The target was a bacterial helix-turn-helix type 11 domain-containing protein.

Target sequence: MELESSEKSSEKIQSLMRRNPLATIQEMATDLGVSTRAIEKQIAKLKEAGQITRIGPDKGGHWKVMASPKKI

Starting antibody Fv, numbered sequentially along each chain: VH: EVKLEESGGGLVQPGGSMKLSCVASGFTFRNYEINWVRQSPEKGLDWVAEIDYKIFDGVTHYAESVKGRFTISRDDSKNSVYLQMNNLRPEDTGIYYCTPEHDGFTYWGQGTLVTVSA VL: DVVMTQTPLSLPVSLGDQASISCRSSQSVLNEYGYNRLHWFLQKPGQSPKLLIYKASNRASGVPERFSGSGSGTDFTLKISRVEAEDLGVYFCSQSLDSTRTFGGGTKLEIK

Folding the sequences together gives this model.
Amino acid sequence: MELESSEKSSEKIQSLMRRNPLATIQEMATDLGVSTRAIEKQIAKLKEAGQITRIGPDKGGHWKVMASPKKI
Amino acid sequence: EVKLEESGGGLVQPGGSMKLSCVASGFTFRNYEINWVRQSPEKGLDWVAEIDYKIFDGVTHYAESVKGRFTISRDDSKNSVYLQMNNLRPEDTGIYYCTPEHDGFTYWGQGTLVTVSA
Amino acid sequence: DVVMTQTPLSLPVSLGDQASISCRSSQSVLNEYGYNRLHWFLQKPGQSPKLLIYKASNRASGVPERFSGSGSGTDFTLKISRVEAEDLGVYFCSQSLDSTRTFGGGTKLEIK
Repeated sequence: MELESSEKSSEKIQSLMRRNPLATIQEMATDLGVSTRAIEKQIAKLKEAGQITRIGPDKGGHWKVMASPKKI
Repeated sequence: EVKLEESGGGLVQPGGSMKLSCVASGFTFRNYEINWVRQSPEKGLDWVAEIDYKIFDGVTHYAESVKGRFTISRDDSKNSVYLQMNNLRPEDTGIYYCTPEHDGFTYWGQGTLVTVSA
Repeated sequence: DVVMTQTPLSLPVSLGDQASISCRSSQSVLNEYGYNRLHWFLQKPGQSPKLLIYKASNRASGVPERFSGSGSGTDFTLKISRVEAEDLGVYFCSQSLDSTRTFGGGTKLEIK
């Protein structure tokens, strides 16, 4: 139950990035109805888990969603 | 009108426990990160803990000084946030505010006083 | 931890004066997305703090235009173009760069 909820939360950000790899922090925040800081924290968590990465320069780059980790 | 009412403070001996509550109204509570921040003459304003949006599983973060002793939780159905404080120390003394935050919309209650003294 | 240093500690003014308050952080609070995660609060006597400026230069709703914030990275300034009696109190800066927050020690704006 709780594990399924956590994966659903991380998939919301990843889904946005798949649809629009050029999505800005503000656009993702607006789409999910949360603060820009909340989006930043989620991105940091996903990067640490190896689930997303930023490709290209700090400005003008894009998001890359890595393959979903498989349940063990 | 935004209203925040912290409660549950009081006098407690070192090593004791206490649970603070904050009840909110006048805004859509589930759309806010919630923080606890404390204020004392000795330390000024001192961030304690945060709890994130339910959509992000209510992830929590704590100041190093309270890790392992304090637990923040939220109940969006009651527009409430809580702070369970265990193994209290004199340096935990202060006025505790709950502070809902959403970018430029940040609110502070009037606070509840916690005094940890032998 | 990111240390926030405010100057001056006390700022006596006459009503109508311009006031300038400085906040310096021990490390940059400009994140990789271009946001300065630096905020200003006013605590009036007997009240809890209230947000004035967020992300260095954005006024919170209802904050008069005489308040302005500027700066980037490690050095930030709050200016009040014409001090009114309702502006008296203690001003705090704070940072929210990562999952933690820290606050400056405060600047008391008071009448000469």

All structures and outcomes described here came from computation, and none was measured in an experiment.

In the first round, isoleucine in place of heavy Asn31 was disfavored by the calculation. Both side chains only grazed target Gly33, so the contacts did not explain the decline.

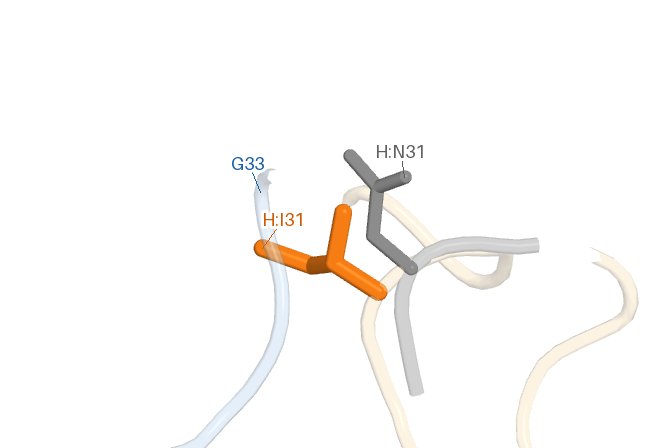
Isoleucine in place of heavy Asn31 near target Gly33, with the old side chain gray, the new one orange and target residues blue. Each close-up shows one of several predicted models, with close polar atoms joined by dashes; a bond that most other predictions lack is treated as absent in the text.

Serine in place of light Asn31 was favored, and this design became the parent sequence. Serine kept the hydrogen bond to target Glu40. Nearby, light Tyr33 gained packing against target Ile43 and a hydrogen bond to target Lys47, while light Tyr35 reached target Thr36. The smaller side chain may have let CDR-L1 settle closer to the target helix.

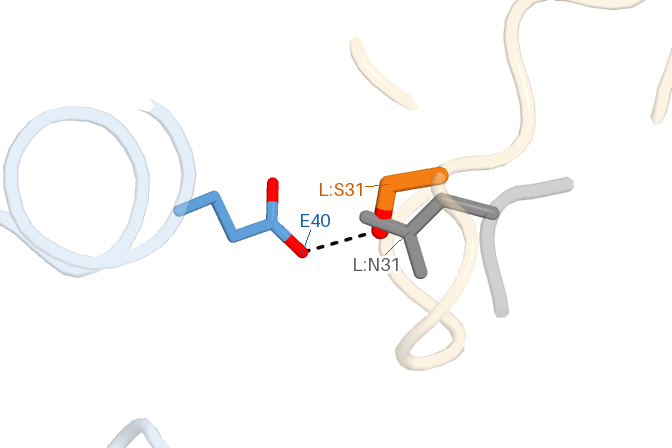
Serine in place of light Asn31, with target Glu40.

Valine in place of heavy Ile55 made no appreciable difference, and the parent sequence stayed. The shorter CDR-H2 residue still rested against target Lys12, but traded contact with target Leu32 for a backbone hydrogen bond to target Ser9.

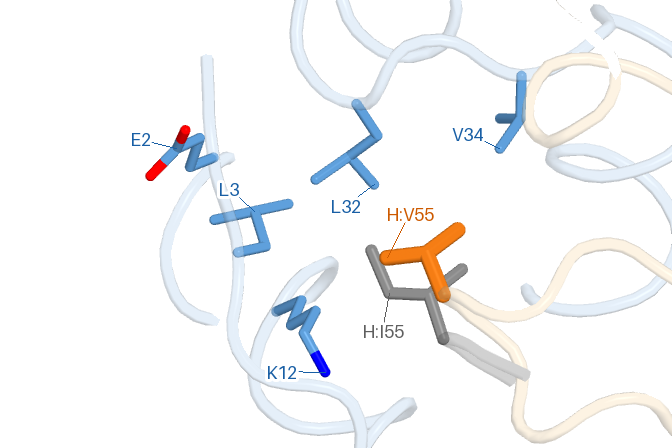
Valine in place of heavy Ile55, with target residues including Lys12 and Leu32.

The calculation was also indifferent to serine in place of heavy Asp52, which was not kept. The salt bridge from this position to target Lys41 disappeared, as did the one from heavy Glu33, and light Tyr33 left target Ile43. Heavy Glu50 also paired with Lys41, which may have cushioned the loss.

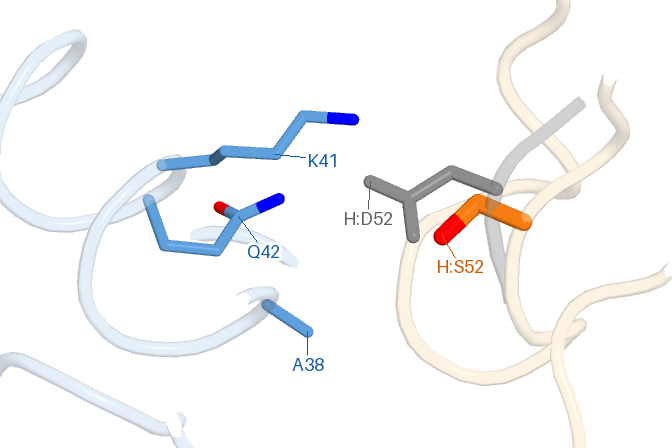
Serine in place of heavy Asp52, with target Ala38, Lys41 and Gln42.

Alanine in place of heavy Asp103, in CDR-H3, was neutral and was set aside. Aspartate had packed against target Ser35, whereas alanine hardly reached it, and heavy His102 lost its packing there too. That packing apparently contributed little.

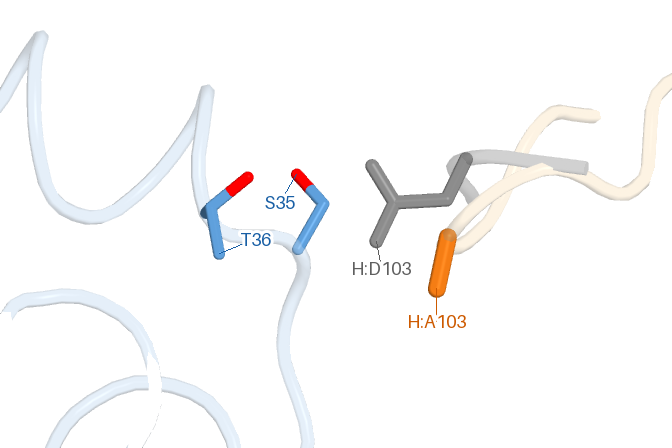
Alanine in place of heavy Asp103, with target Ser35 and Thr36.

With glutamate in place of heavy Asp57, the design came out level with the parent sequence, which was retained. Aspartate had only brushed target Ser9, and the longer acid made similarly marginal contact with target Lys8 and Ser9.

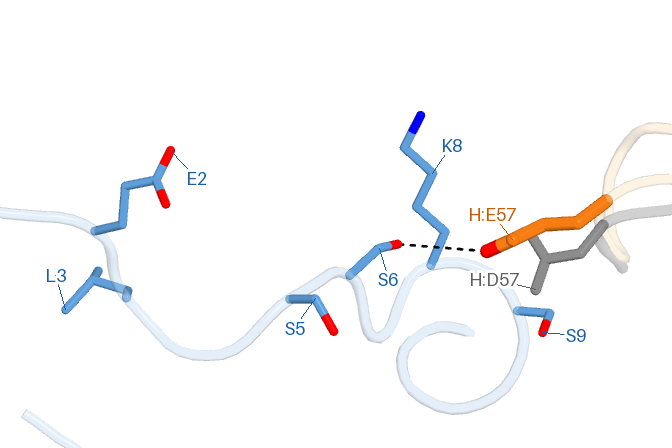
Glutamate in place of heavy Asp57, with target residues including Lys8 and Ser9.

Asparagine in place of heavy Asp52 was neither favored nor disfavored, and was not adopted. The salt bridge to target Lys41 gave way to faint contact with Lys41 and Gln42, and heavy Ile55 came off target Leu32. Together with the serine result, this suggested that the charge at heavy position 52 was dispensable.

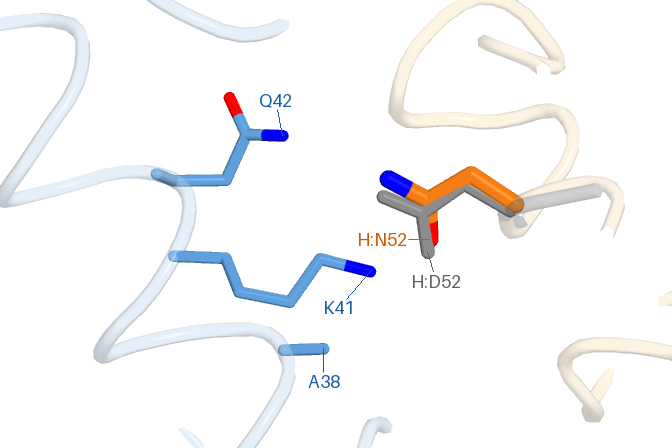
Asparagine in place of heavy Asp52, with target Ala38, Lys41 and Gln42.

The calculation strongly disfavored aspartate in place of light Ser31. Serine had hydrogen-bonded to target Glu40, but the mutant could not be placed reliably on the target, so its contacts were unknown. An acid facing Glu40 would be expected to repel it.

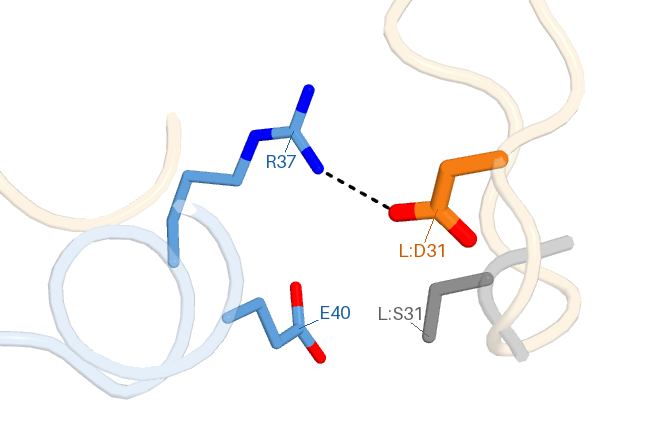
Aspartate in place of light Ser31, with target Arg37 and Glu40.

Proline in place of light Ser31 was heavily disfavored as well, again without a dependable binding pose. Proline has no hydrogen-bond donor to offer target Glu40, and its ring may also have distorted the loop.

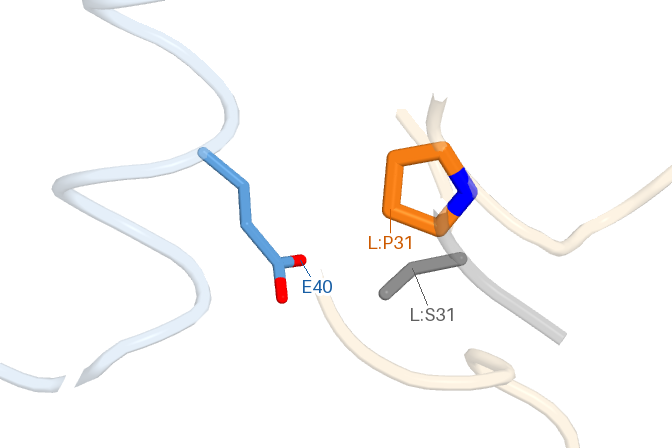
Proline in place of light Ser31, with target Glu40.

Tyrosine in place of light Asp98 left the outcome essentially unchanged and was not carried forward. This CDR-L3 position hydrogen-bonded to target Arg37 through its own backbone both before and after, which probably explained why so different a side chain was tolerated. Light Ser96 lost its packing against the same arginine.

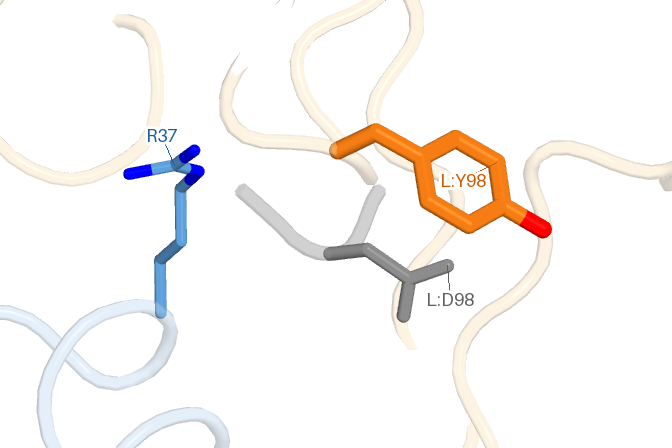
Tyrosine in place of light Asp98, with target Arg37.

Asparagine in place of heavy Asp57 brought no clear change, so the parent sequence stood. Where aspartate had scarcely met target Ser9, asparagine hydrogen-bonded to it and packed against target Ser6. Added contact near the target's N-terminus thus seemed to matter little.

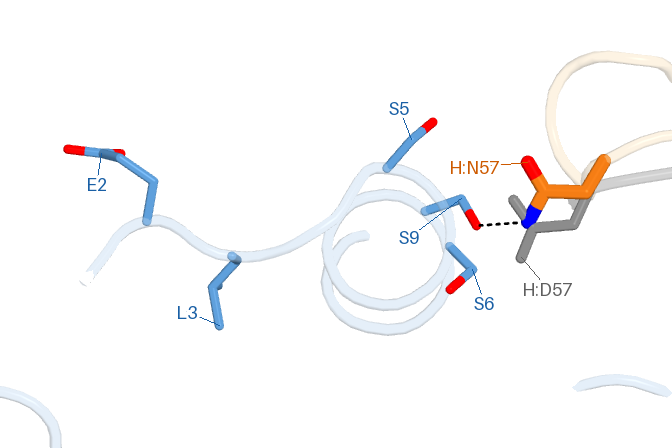
Asparagine in place of heavy Asp57, with target residues including Ser6 and Ser9.

The calculation showed no preference for histidine in place of heavy Tyr53, and tyrosine remained. Tyrosine had packed against target Val34 and Ala38 and hydrogen-bonded to both the backbone and side chain of target Ser35. Histidine kept only the Val34 contact, although heavy Asn31 gained packing against target Gly33, perhaps in compensation.

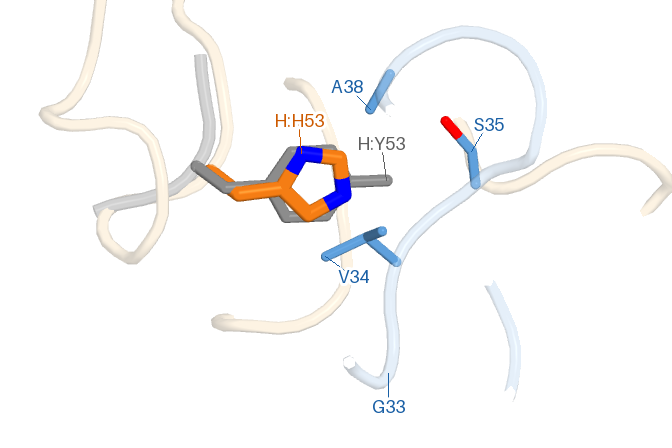
Histidine in place of heavy Tyr53, with target Gly33, Val34, Ser35 and Ala38.

Tyrosine in place of light Arg37 was favored by the calculation and joined light Ser31 in the parent sequence. The arginine had hydrogen-bonded to target Thr36 and formed a salt bridge with target Glu40, but it also lay against the target's own Arg37. Tyrosine hydrogen-bonded to Thr36, Glu40 and the backbone of target Arg37, and packed against the latter two residues. Light Lys55 gained a hydrogen bond to Thr36, while light Tyr33 lost target Ile43. Removing a positive charge beside the target arginine, while still engaging Glu40, plausibly outweighed the lost salt bridge.

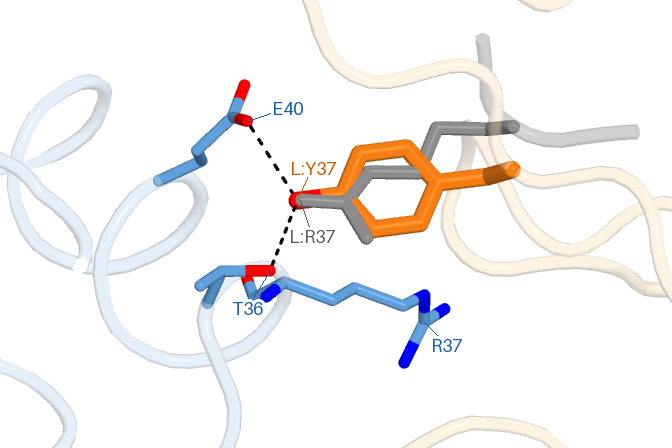
Tyrosine in place of light Arg37, with target Thr36, Arg37 and Glu40.

Asparagine in place of light Ser31, a return to the starting residue, was strongly disfavored. Serine had bonded to target Glu40, whereas the mutant gave no trustworthy pose. Asparagine had made that same bond in the starting design, so it may have been harder to accommodate once light Tyr37 also occupied the space around Glu40.

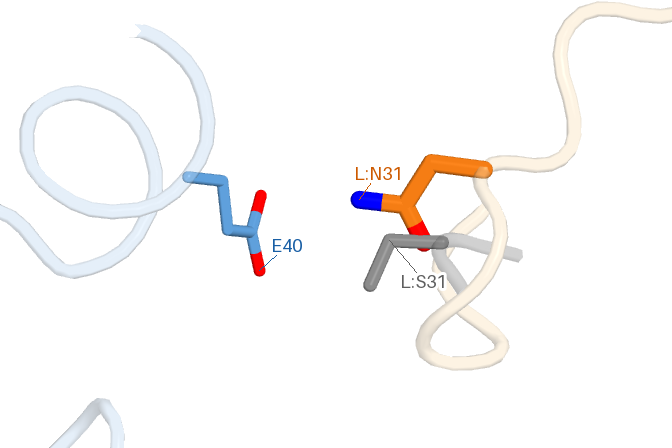
Asparagine in place of light Ser31, with target Glu40.

Lysine in place of light Tyr35 was disfavored by a wide margin. It gave up the ring's packing against target Ile25 and Thr36 for a hydrogen bond to Thr36 and a salt bridge with target Glu40. Light Ser31 lost its bond to Glu40, heavy Asp52 its salt bridge with target Lys41, and heavy His102 its contact with target Val34. Lysine may have competed with Ser31, and the ring may have helped seat both chains.

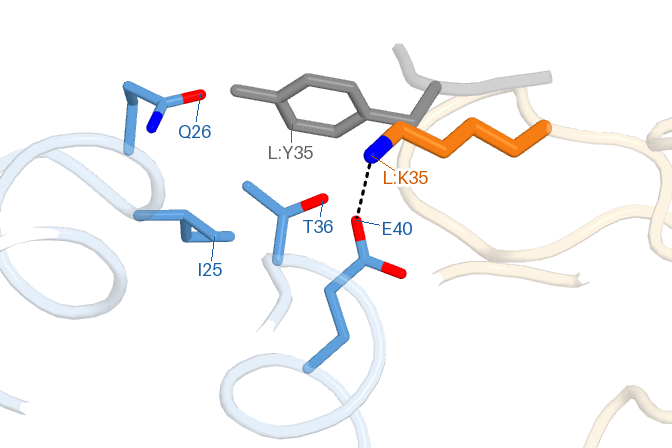
Lysine in place of light Tyr35, with target Ile25, Gln26, Thr36 and Glu40.

Tyrosine in place of light Ser31 was sharply disfavored by the calculation. No reliable complex emerged to compare with serine's hydrogen bond to target Glu40. Tyrosine also carries a hydroxyl, but was probably too bulky here. Every result at this position fitted a preference for a small, uncharged donor.

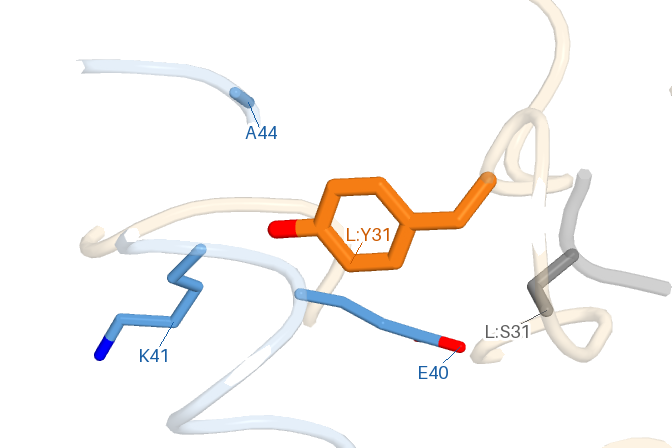
Tyrosine in place of light Ser31, with target Glu40, Lys41 and Ala44.

The calculation favored asparagine in place of heavy His102, and the mutation entered the parent sequence. Histidine had packed against target Val34 and Ser35, with a backbone hydrogen bond to Ser35. Asparagine kept the Val34 contact and hydrogen-bonded to the backbones of target Gly33 and Ser35. Its compact amide probably suited the exposed main chain of this loop, even though heavy Ile55 lost target Leu32 and heavy Asp57 lost its bond to target Ser9.

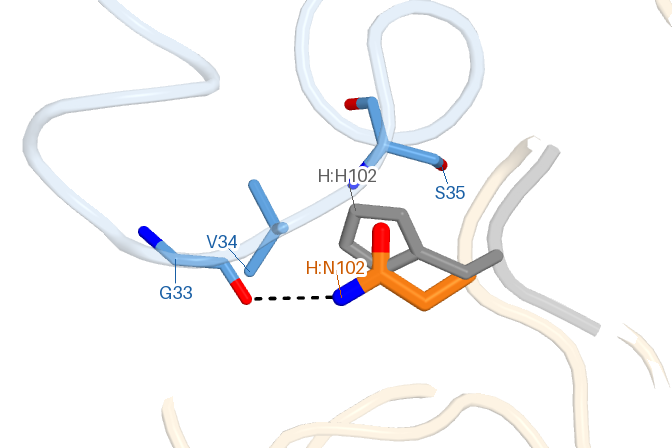
Asparagine in place of heavy His102, with target Gly33, Val34 and Ser35.

That design was the best overall, combining light Ser31, light Tyr37 and heavy Asn102. The calculation favored it strongly over the starting design, although confidence in its predicted interface was only moderate.

Final sequence: VH: EVKLEESGGGLVQPGGSMKLSCVASGFTFRNYEINWVRQSPEKGLDWVAEIDYKIFDGVTHYAESVKGRFTISRDDSKNSVYLQMNNLRPEDTGIYYCTPENDGFTYWGQGTLVTVSA VL: DVVMTQTPLSLPVSLGDQASISCRSSQSVLSEYGYNYLHWFLQKPGQSPKLLIYKASNRASGVPERFSGSGSGTDFTLKISRVEAEDLGVYFCSQSLDSTRTFGGGTKLEIK

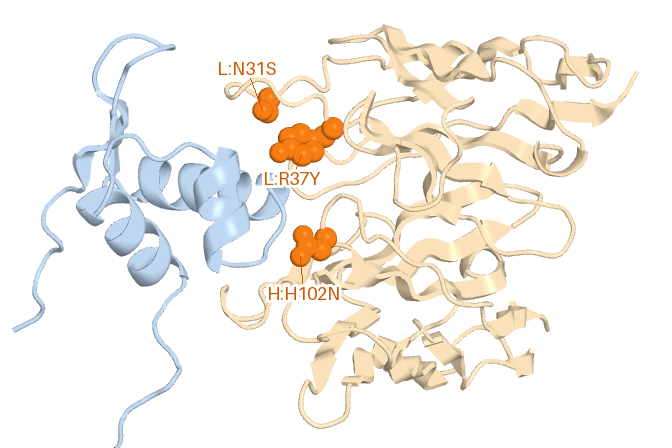
The whole final complex, with the target pale blue, the binder pale orange and side chains that differ from the start as orange spheres.

Overall, the predictions favored a binder centered on target Thr36, Arg37 and Glu40 and the preceding Gly33 to Ser35 loop. Around Glu40 they preferred uncharged hydrogen-bond donors, namely a small serine at light position 31 and a tyrosine at light position 37. They also favored the aromatic ring of light Tyr35 against target Ile25 and Thr36, and the amide of heavy Asn102 against the target loop's backbone.

Heavy Glu33 and Glu50 paired with target Arg37 and Lys41, light Glu32 paired with target Lys47, and heavy Phe56 and light Tyr33 supplied aromatic packing. None of these was mutated, so their importance was inferred from contacts alone. Heavy positions 52, 53, 55, 57 and 103 and light position 98 tolerated the replacements tried.

The predictions argued against acidic, rigid or larger residues at light position 31, lysine at light position 35 and isoleucine at heavy position 31. A salt bridge to target Glu40 was not enough to justify a basic residue, since tyrosine was favored at both light positions where the two were compared.